The target is a rhodanese-like domain-containing protein from Enterococcus.

Target sequence: MIKSITVHELYFVYQKKDVVILDVRKTNEYIKKHLSHSISIPITSLPAQLNNLDTKKQYYIVGASNHSAQEITSYLIENGLQATYVIDNMKLFESRELTSPL

Starting antibody Fv, numbered sequentially along each chain: VH: QVQLVESGGGVVRPGRSLRLSCAASGFIRSSDGINWVRQAPGKGLEWVAYIILEGNIIYYRDSVKGRFTISRDDSKNTLYLQMNSLRTEDTAVYYCARLKSYYDPNGQFPIYMDVWGLGTTVTVSS VL: DIVMTQSPLSLSVTPGEPASISCRSSQSLVDSDGDNYLDWYLQKPGHSPQLLIYLASKRFSGVPDRFSGSGSGTEYTLKISRVEAEDVGVYYCMQNVDDPYTFGQGTKLEIK

Folding the sequences together gives this model.
């Protein structure tokens, strides 16, 4: 029952005050290219930073694959956070631009 | 041409604090970063932390996380490494080094440290 | 953390002869685009480190062509075709494919 959202659908919500795009990919992948307005917390750092996340915010999870994003989303939900994973983001990260606008 | 100059090293007892500075001359692109790399006496190089200027993205090695904090003063073109709760194993020469990252004409994405300062010495001893 | 292991740790070379330093990683240094994220640095006596090679095989600007890098995956090599006196120092491999960035232990190169 883990919810997903497409990048196209994310376009209509990403500017809302209580929305956070959370990128859990490796730092090198984030540096190469990432969604605008996203923050970077790699999977390996996420458990140590869990208490810094706000339970009142909606998190949209960007991972290296749909599967890894879904697993992290489940982990965050189990820890009391509101999370949904982003699908179809691979095409955006294949662009040569430093950041992708939404 | 970019140059980096570290300062703020010294001799302190364990448990005390120091603040290192990395002053940059010349233009640093927002896509670039600054690393802190240290070298204990007679030992090899050890990466400590970096900041990527765009987005203020900061990462620390586990052994310094919670004790060391990077901050920046863009008006002075300077980064700081606040080192709290210092331990004897933090004794080292501390370098700051520019992290260069960009897409090249071949579509590859080089990442390297091309500009290094001369280092500043931190000694933590009883 | 990715462990970087250099061999040999010390190397004594007659001037004009070749030298070879190997670096092994505990995990692949290949990123999603197929590039090998391994750098080589030289620290001459009394100096800060300087970049020699990036992306496993690309020479940084101003580095003499007697230096070459090769390798992929988990095994990498730095070669010096003809060692000169100015090549003395400690050579470090470093991976920057994943956090934390990690260095090998260093290889000290000396002239016989």
């Amino acid at each position: 029952m883990i919810k997903s959202i497409t990048v196209h659908e994310l376009y209509f919500v990403y500017q809302k005050k209580d929305v956070v795009i959370l990128d859990v990919r490796k730092t090198n992948e984030y540096i190469k290219k990432h969604l605008s307005h996203s923050i970077s917390i790699p999977i390996t750092s996420l458990p140590a930073q869990l208490n810094n996340l706000d339970t009142k915010k909606q998190y949209y999870i960007v991972g290296a694959s749909n599967h890894s994003a879904q697993e992290i989303t489940s982990y965050l939900i189990e820890n009391g956070l509101q999370a949904t994973y982003v699908i179809d983001n691979m095409k955006l990260f294949e662009s040569r631009e430093l950041t992708s606008p939404l | 041409q970019v140059q980096l100059v570290e300062s703020g090293g010294g001799v302190v007892r364990p448990g005390r604090s120091l603040r290192l500075s990395c002053a940059a001359s010349g233009f640093i692109r927002s896509s670039d970063g600054i690393n802190w790399v240290r070298q204990a006496p007679g030992k090899g190089l050890e990466w400590v932390a970096y900041i990527i200027l765009e987005g203020n993205i900061i990462y620390y090695r586990d052994s310094v996380k919670g004790r060391f904090t990077i901050s920046r003063d863009d008006s002075k073109n300077t980064l700081y490494l606040q080192m709290n709760s210092l331990r004897t194993e933090d004794t080292a020469v501390y370098y700051c080094a520019r992290l260069k990252s960009y897409y090249d004409p071949n579509g590859q994405f080089p990442i390297y440290m091309d500009v290094w300062g001369l280092g500043t010495t931190v000694t933590v001893s009883s | 953390d990715i462990v970087m292991t250099q061999s040999p740790l010390s190397l004594s070379v007659t001037p004009g002869e070749p030298a070879s330093i190997s670096c092994r990683s505990s995990q692949s240094l290949v990123d999603s685009d197929g590039d090998n994220y391994l750098d080589w640095y030289l620290q001459k006596p009394g100096h800060s480190p300087q970049l020699l090679i990036y992306l496993a095989s690309k020479r940084f600007s101003g580095v003499p062509d007697r230096f070459s890098g090769s390798g992929s995956g988990t095994e990498y090599t730095l070669k010096i075709s003809r060692v000169e006196a100015e090549d003395v120092g400690v050579y470090y491999c470093m991976q920057n494919v994943d956090d934390p960035y990690t260095f090998g232990q260093g290889t000290k190169l000396e002239i016989k």

Every structure and binding outcome described here comes from computation, not experiment.

## Step 1: VH S30R, VH Y103F and VL S32A

With VH S30R, VH Y103F and VL S32A, computed binding goes down sharply from the starting design, which remains the template for further edits. In the template, VH Y103 rests against target K32 and VL S32 hydrogen-bonds to target E29, while VH S30 has no consistent partner. The variant cannot be placed reliably on the target. Losing the VL serine hydroxyl may contribute, but the three edits cannot be separated.

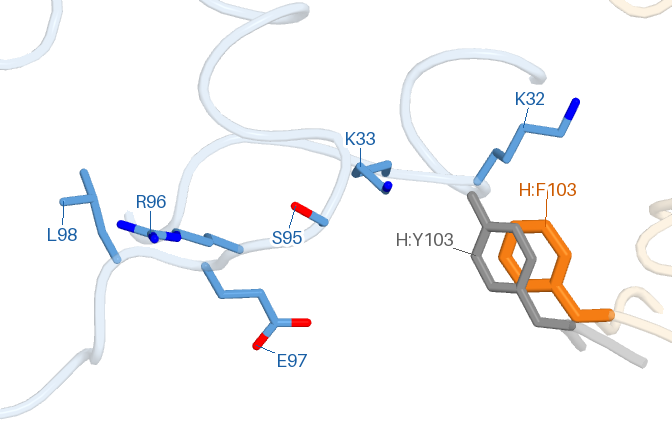
VH Y103F, with the old side chain in gray, the new one in orange, and target residues including K32, K33 and R96 in blue. Here and below, any dashes link polar atoms that lie close in one sampled model; the discussion ignores those that don't recur across predictions.

## Step 2: VL N96R

VL N96R is predicted to be severely damaging and is dropped. This CDR-L3 asparagine makes a backbone hydrogen bond with target N28. Such a bond could survive a side-chain change, yet arginine leaves no dependable model of the complex, suggesting that its length or positive charge is poorly accommodated.

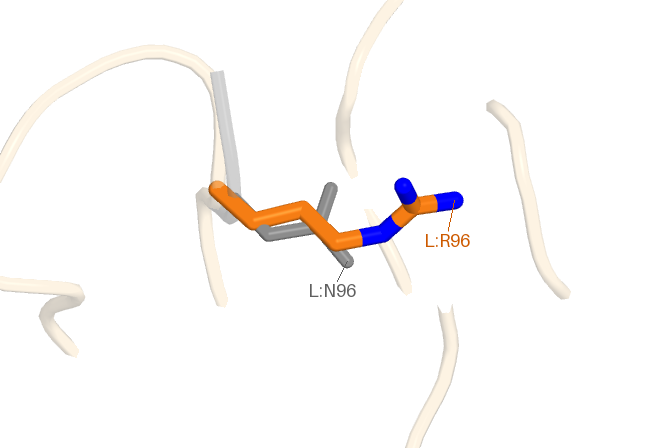
VL N96R laid onto the template's pose, with no target residue near enough to draw.

## Step 3: VL N96D

VL N96D is predicted to be tolerated, with binding about the same, and the template keeps asparagine. The backbone hydrogen bond with target N28 persists. Aspartate closely matches asparagine in size and shape, which probably preserves the loop's geometry.

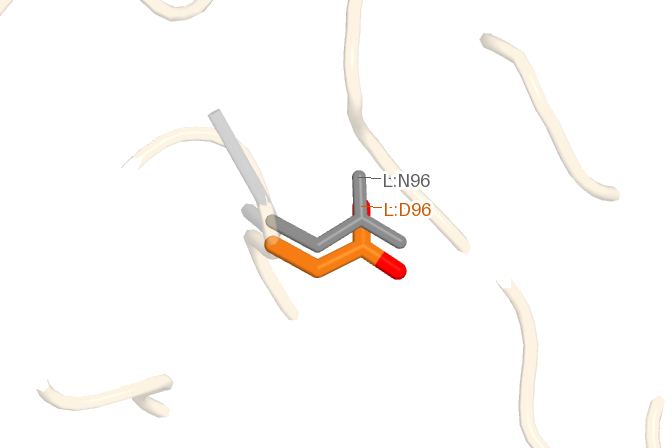
VL N96D, with no target residue near enough to draw.

## Step 4: VL Y37R

VL Y37R leaves predicted affinity essentially level and is not adopted. The CDR-L1 tyrosine only grazes target N28 and K32, whereas arginine brings a positive charge near that lysine. Elsewhere, VL S32 gains a hydrogen bond to target K32, VL Y101 settles against target N28, and VH Y50 loses its bond to target T27. These changes may offset one another.

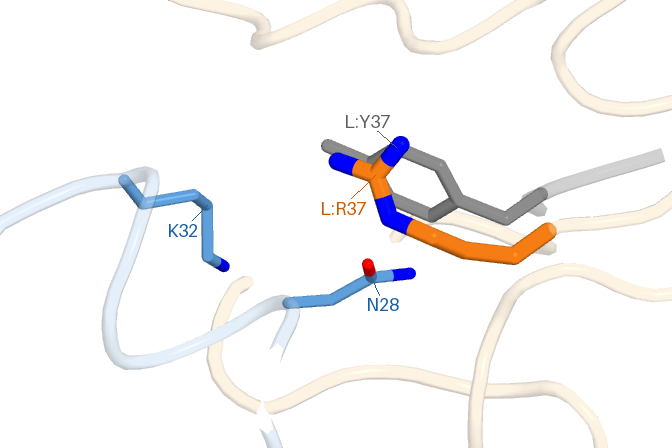
VL Y37R beside target N28 and K32.

## Step 5: VL D99E

VL D99E is expected to reduce affinity greatly, so aspartate stays. VL D99 hydrogen-bonds to target T27, but the glutamate variant has no well-defined binding mode. Since the charge is unchanged, the extra methylene is the likely difficulty, although the contacts do not show why.

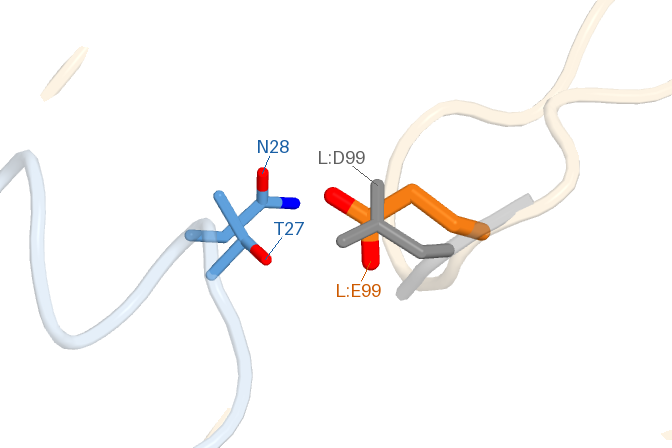
VL D99E beside target T27 and N28.

## Step 6: VH Y50W and VL D33P

Pairing VH Y50W with VL D33P makes predicted affinity fall steeply, and neither is kept. In the template, VH Y50 hydrogen-bonds to target T27 and VL D33 forms a salt bridge with target K32. Tryptophan lacks the hydroxyl, while proline removes the charge and constrains the backbone. Either could explain why no reliable complex emerges.

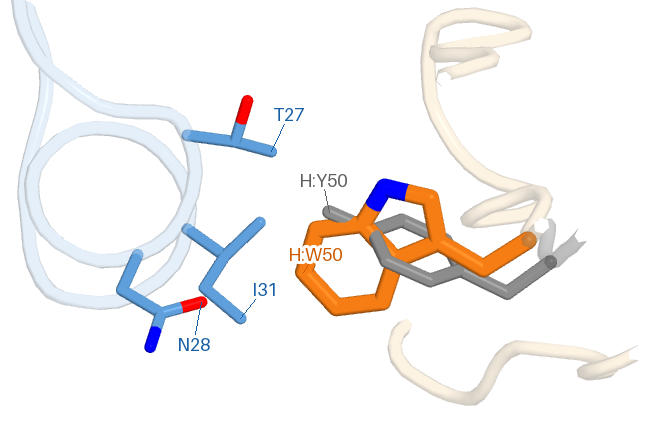
VH Y50W beside target T27, N28 and I31.

## Step 7: VH Y50W, VH F109T and VL D33G

Together, VH Y50W, VH F109T and VL D33G are expected to hurt badly, and the template stands. Besides altering the same partners of target T27 and K32, this set removes the VH F109 ring that lies against target I31 and K32. Threonine offers much less nonpolar surface, but the variant's placement is uncertain and no single edit can be blamed.

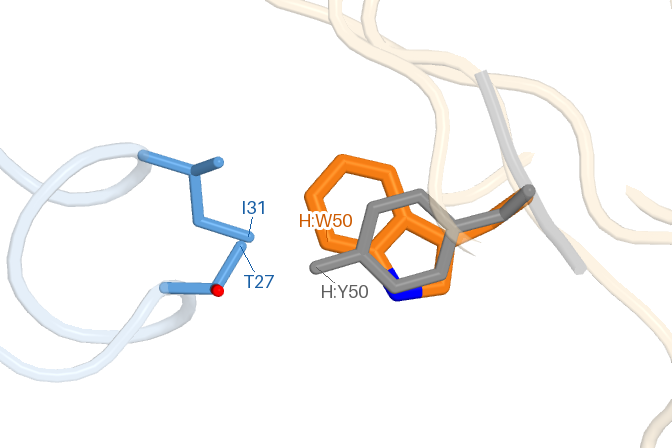
VH Y50W beside target T27 and I31.

## Step 8: VH Y59R, VH Y103W and VL N96D

With VH Y59R, VH Y103W and VL N96D, computed binding goes up, and all three enter the template. VH R59 retains the tyrosine's contact with target P42 and adds hydrogen bonds to target T27 and S40, while VH Y50 loses its bond to that threonine. VH W103 still lies against target K32, now also bonding to its backbone and touching target R96. VL D96 keeps the backbone bond with target N28.

Arginine and tryptophan both combine packing surface with hydrogen-bond donors. Because VL N96D alone is neutral, the gain plausibly comes from one or both VH edits.

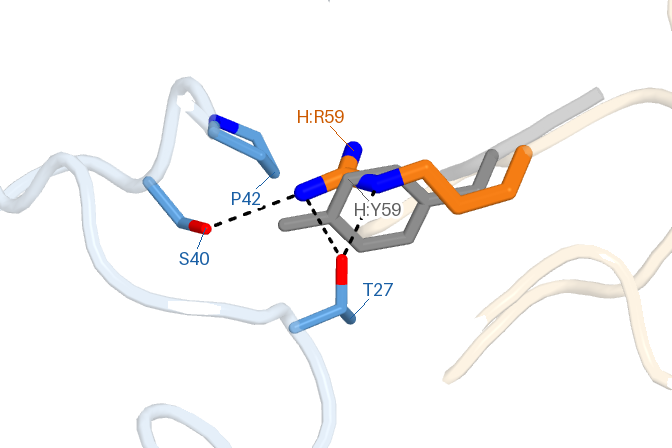
VH Y59R beside target T27, S40 and P42.

## Step 9: VH E54K

VH E54K is predicted to be advantageous and is carried forward. The CDR-H2 glutamate scarcely reaches target P101, whereas lysine rests against it, and VL S32 gains a backbone hydrogen bond with target E29. Lysine's longer hydrocarbon stem may suit the proline ring. No new salt bridge points to a role for the charge reversal.

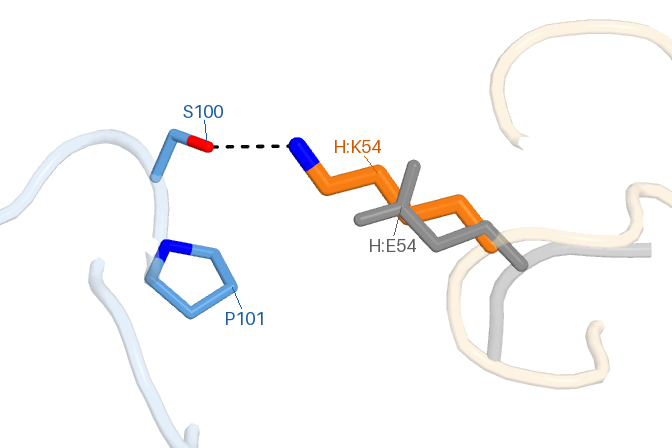
VH E54K beside target S100 and P101.

## Step 10: VH I52W and VL Y37R

Pairing VH I52W with VL Y37R is expected to enhance affinity, and both join the template. VH W52 contacts target I31, as isoleucine does, and its broad ring may cover that nonpolar side chain better. VL R37 replaces a glancing contact with target K32 by a potentially repulsive like charge. Its neutral result in step 4 points toward tryptophan as the source of the gain, though on a different template.

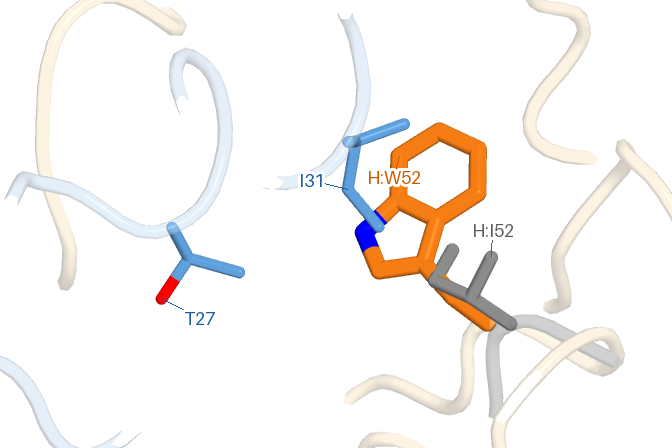
VH I52W beside target T27 and I31.

## Step 11: VH W52L, VH R59Y and VL D96N

After VH W52L, VH R59Y and VL D96N, computed binding goes down markedly, and the set is discarded. VH L52 keeps contact with target I31 and adds target L102, and VL N96 retains the backbone bond with target N28. VH Y59, however, loses arginine's hold on target T27, S40 and P42, merely brushing target T44 and S45. That lost network is the most plausible cause, though the smaller leucine may contribute.

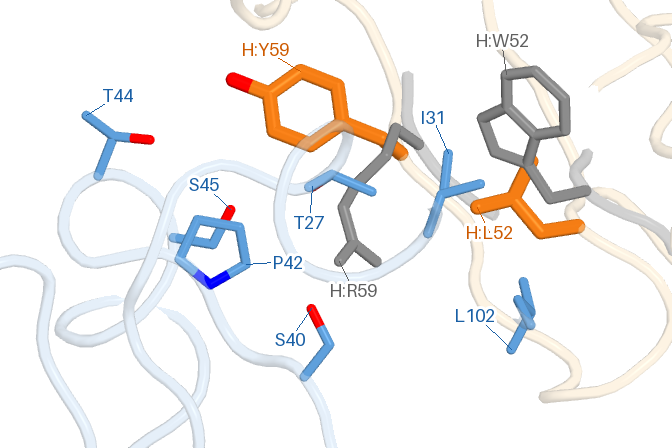
VH R59Y and W52L with target residues including T27, I31, S40 and P42.

## Step 12: VH F109D and VL D98Y

The combination of VH F109D and VL D98Y is predicted to be highly damaging and is not retained. In the template, VH F109 covers target I31 and K32, and VL D98 sits against target K26. No trustworthy arrangement is found for the variant. Burying a carboxylate beside isoleucine is probably costly, and tyrosine may also be too bulky for its site.

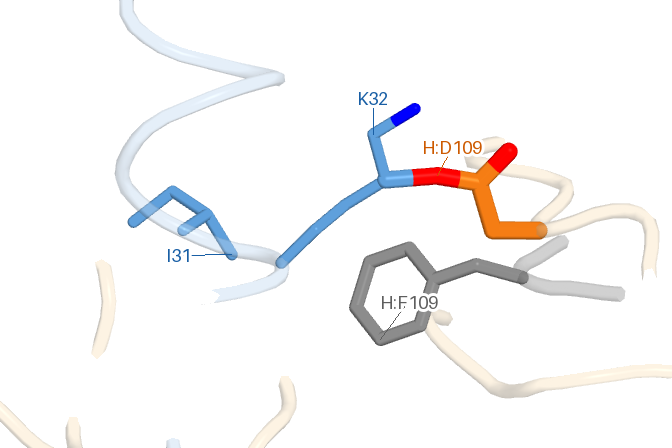
VH F109D beside target I31 and K32.

## Step 13: VH Y50I, VL S32N and VL D33E

With VH Y50I, VL S32N and VL D33E, predicted affinity falls, leaving the template unchanged. VH I50 loses the tyrosine's packing against target T27. VL N32 touches and hydrogen-bonds to target E29 but lacks serine's backbone bond. VL E33 preserves the salt bridge with target K32 while approaching the like-charged target E29, although VL D31 is no longer close to that acid. The cost may be shared among the edits.

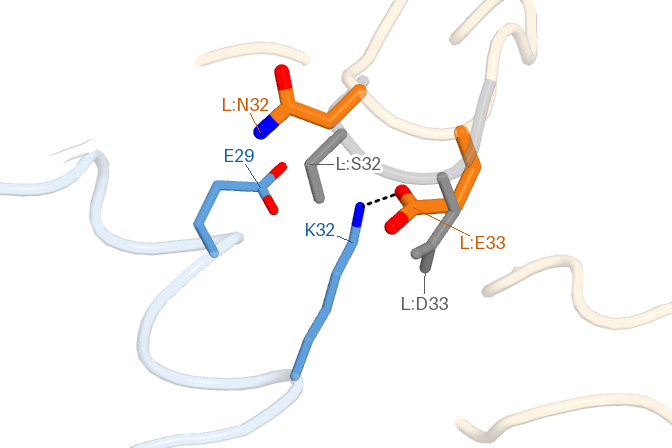
VL S32N and D33E beside target E29 and K32.

## Step 14: VH Y50S and VL D96L

VH Y50S with VL D96L is expected to hurt, and both are set aside. VL L96 maintains the backbone bond with target N28, but VH S50 no longer reaches target T27. As in step 13, losing the ring accompanies weaker predicted binding, although an effect of leucine cannot be excluded.

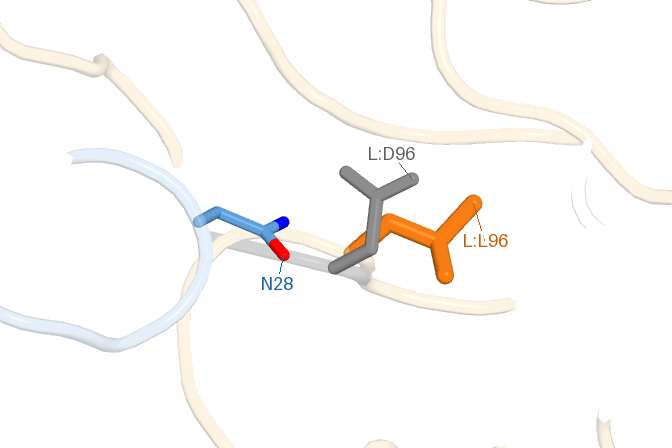
VL D96L beside target N28.

## Step 15: VL D98I

VL D98I is expected to reduce affinity, so the template keeps aspartate. Both side chains lie against target K26, but the variant loses the backbone bond between VL S32 and target E29. A small acid probably suits the lysine's surroundings better than a branched hydrocarbon, even without a salt bridge.

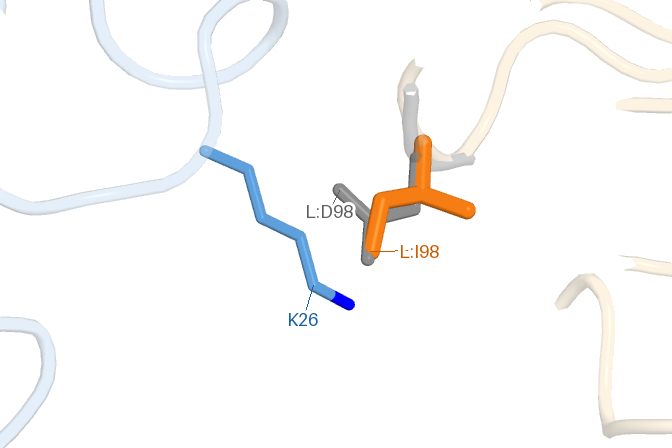
VL D98I beside target K26.

## Step 16: VL R37L, V97F and D99E

With VL R37L, V97F and D99E, predicted affinity falls sharply, and none is adopted. Locally the contacts look benign: VL L37 removes the like charge near target K32, VL F97 engages target K26 and N28 more closely than valine, and VL E99 still bonds to target T27. However, VL S32 loses its hydrogen bonds with target E29. That loss may matter, as may VL D99E, which is damaging alone in step 5.

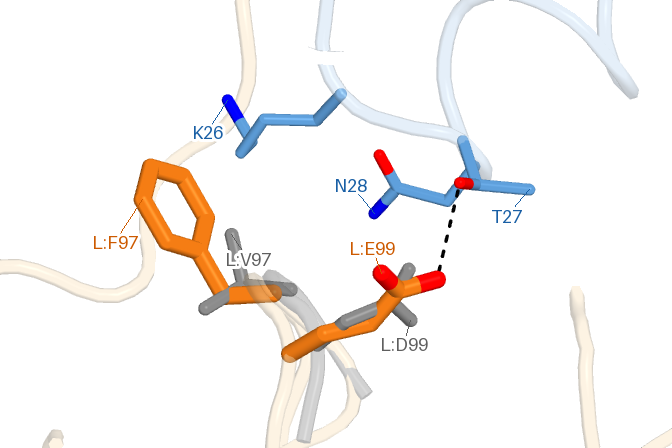
VL V97F and D99E beside target K26, T27 and N28.

## Step 17: VH K54L

VH K54L sends computed binding down, and lysine stays. In the current template, VH K54 hydrogen-bonds to the backbone of target P101 and leans on target L102. Leucine preserves only the latter contact, suggesting that the polar tip matters as well as the hydrocarbon stem.

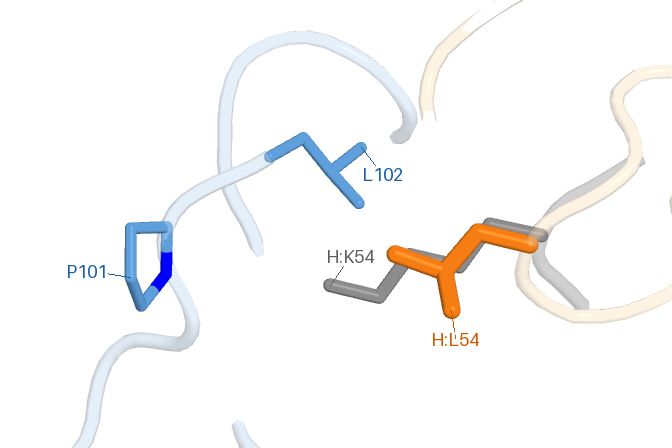
VH K54L beside target P101 and L102.

## What the target favors

The best design is the template from step 10, carrying VH I52W, E54K, Y59R and Y103W with VL Y37R and N96D. Its predicted binding is far better than the starting design's, and its interface is modelled with moderate confidence.

Final sequence: VH: QVQLVESGGGVVRPGRSLRLSCAASGFIRSSDGINWVRQAPGKGLEWVAYIWLKGNIIRYRDSVKGRFTISRDDSKNTLYLQMNSLRTEDTAVYYCARLKSYWDPNGQFPIYMDVWGLGTTVTVSS VL: DIVMTQSPLSLSVTPGEPASISCRSSQSLVDSDGDNRLDWYLQKPGHSPQLLIYLASKRFSGVPDRFSGSGSGTEYTLKISRVEAEDVGVYYCMQDVDDPYTFGQGTKLEIK

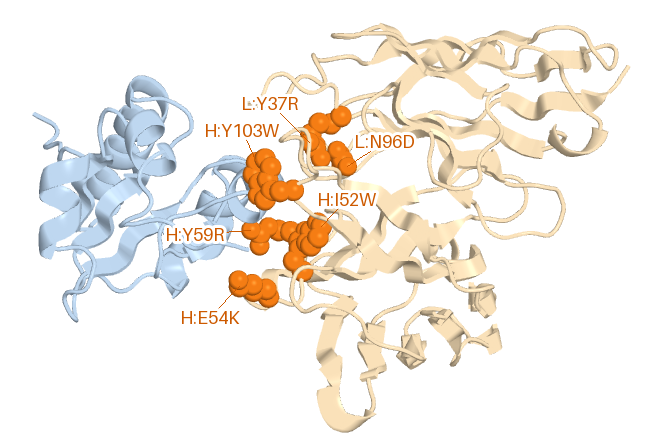
The final complex, with the target in pale blue, the binder in pale orange and the changed side chains as orange spheres.

In VH, the predictions favor aromatic surfaces at W52, W103 and F109 around target I31 and K32, and tyrosine at position 50 against target T27. They also favor long hydrogen-bond donors: VH R59 for target T27 and S40, and VH K54 for the backbone of target P101. Of these preferences, only the one at VH 54 rests on isolated edits.

In VL, they favor short polar side chains: S32 for target E29, D33 for target K32 alongside the unedited VL D31, D98 for target K26, and D99 for target T27. Either asparagine or aspartate serves at VL 96.

The clearest edits to avoid are VL N96R, VL D99E, VL D98I and VH K54L. Combinations that replace VH Y50, VH F109 or VL D33 also fare poorly. Even an edit that conserves charge can greatly weaken predicted binding to this surface.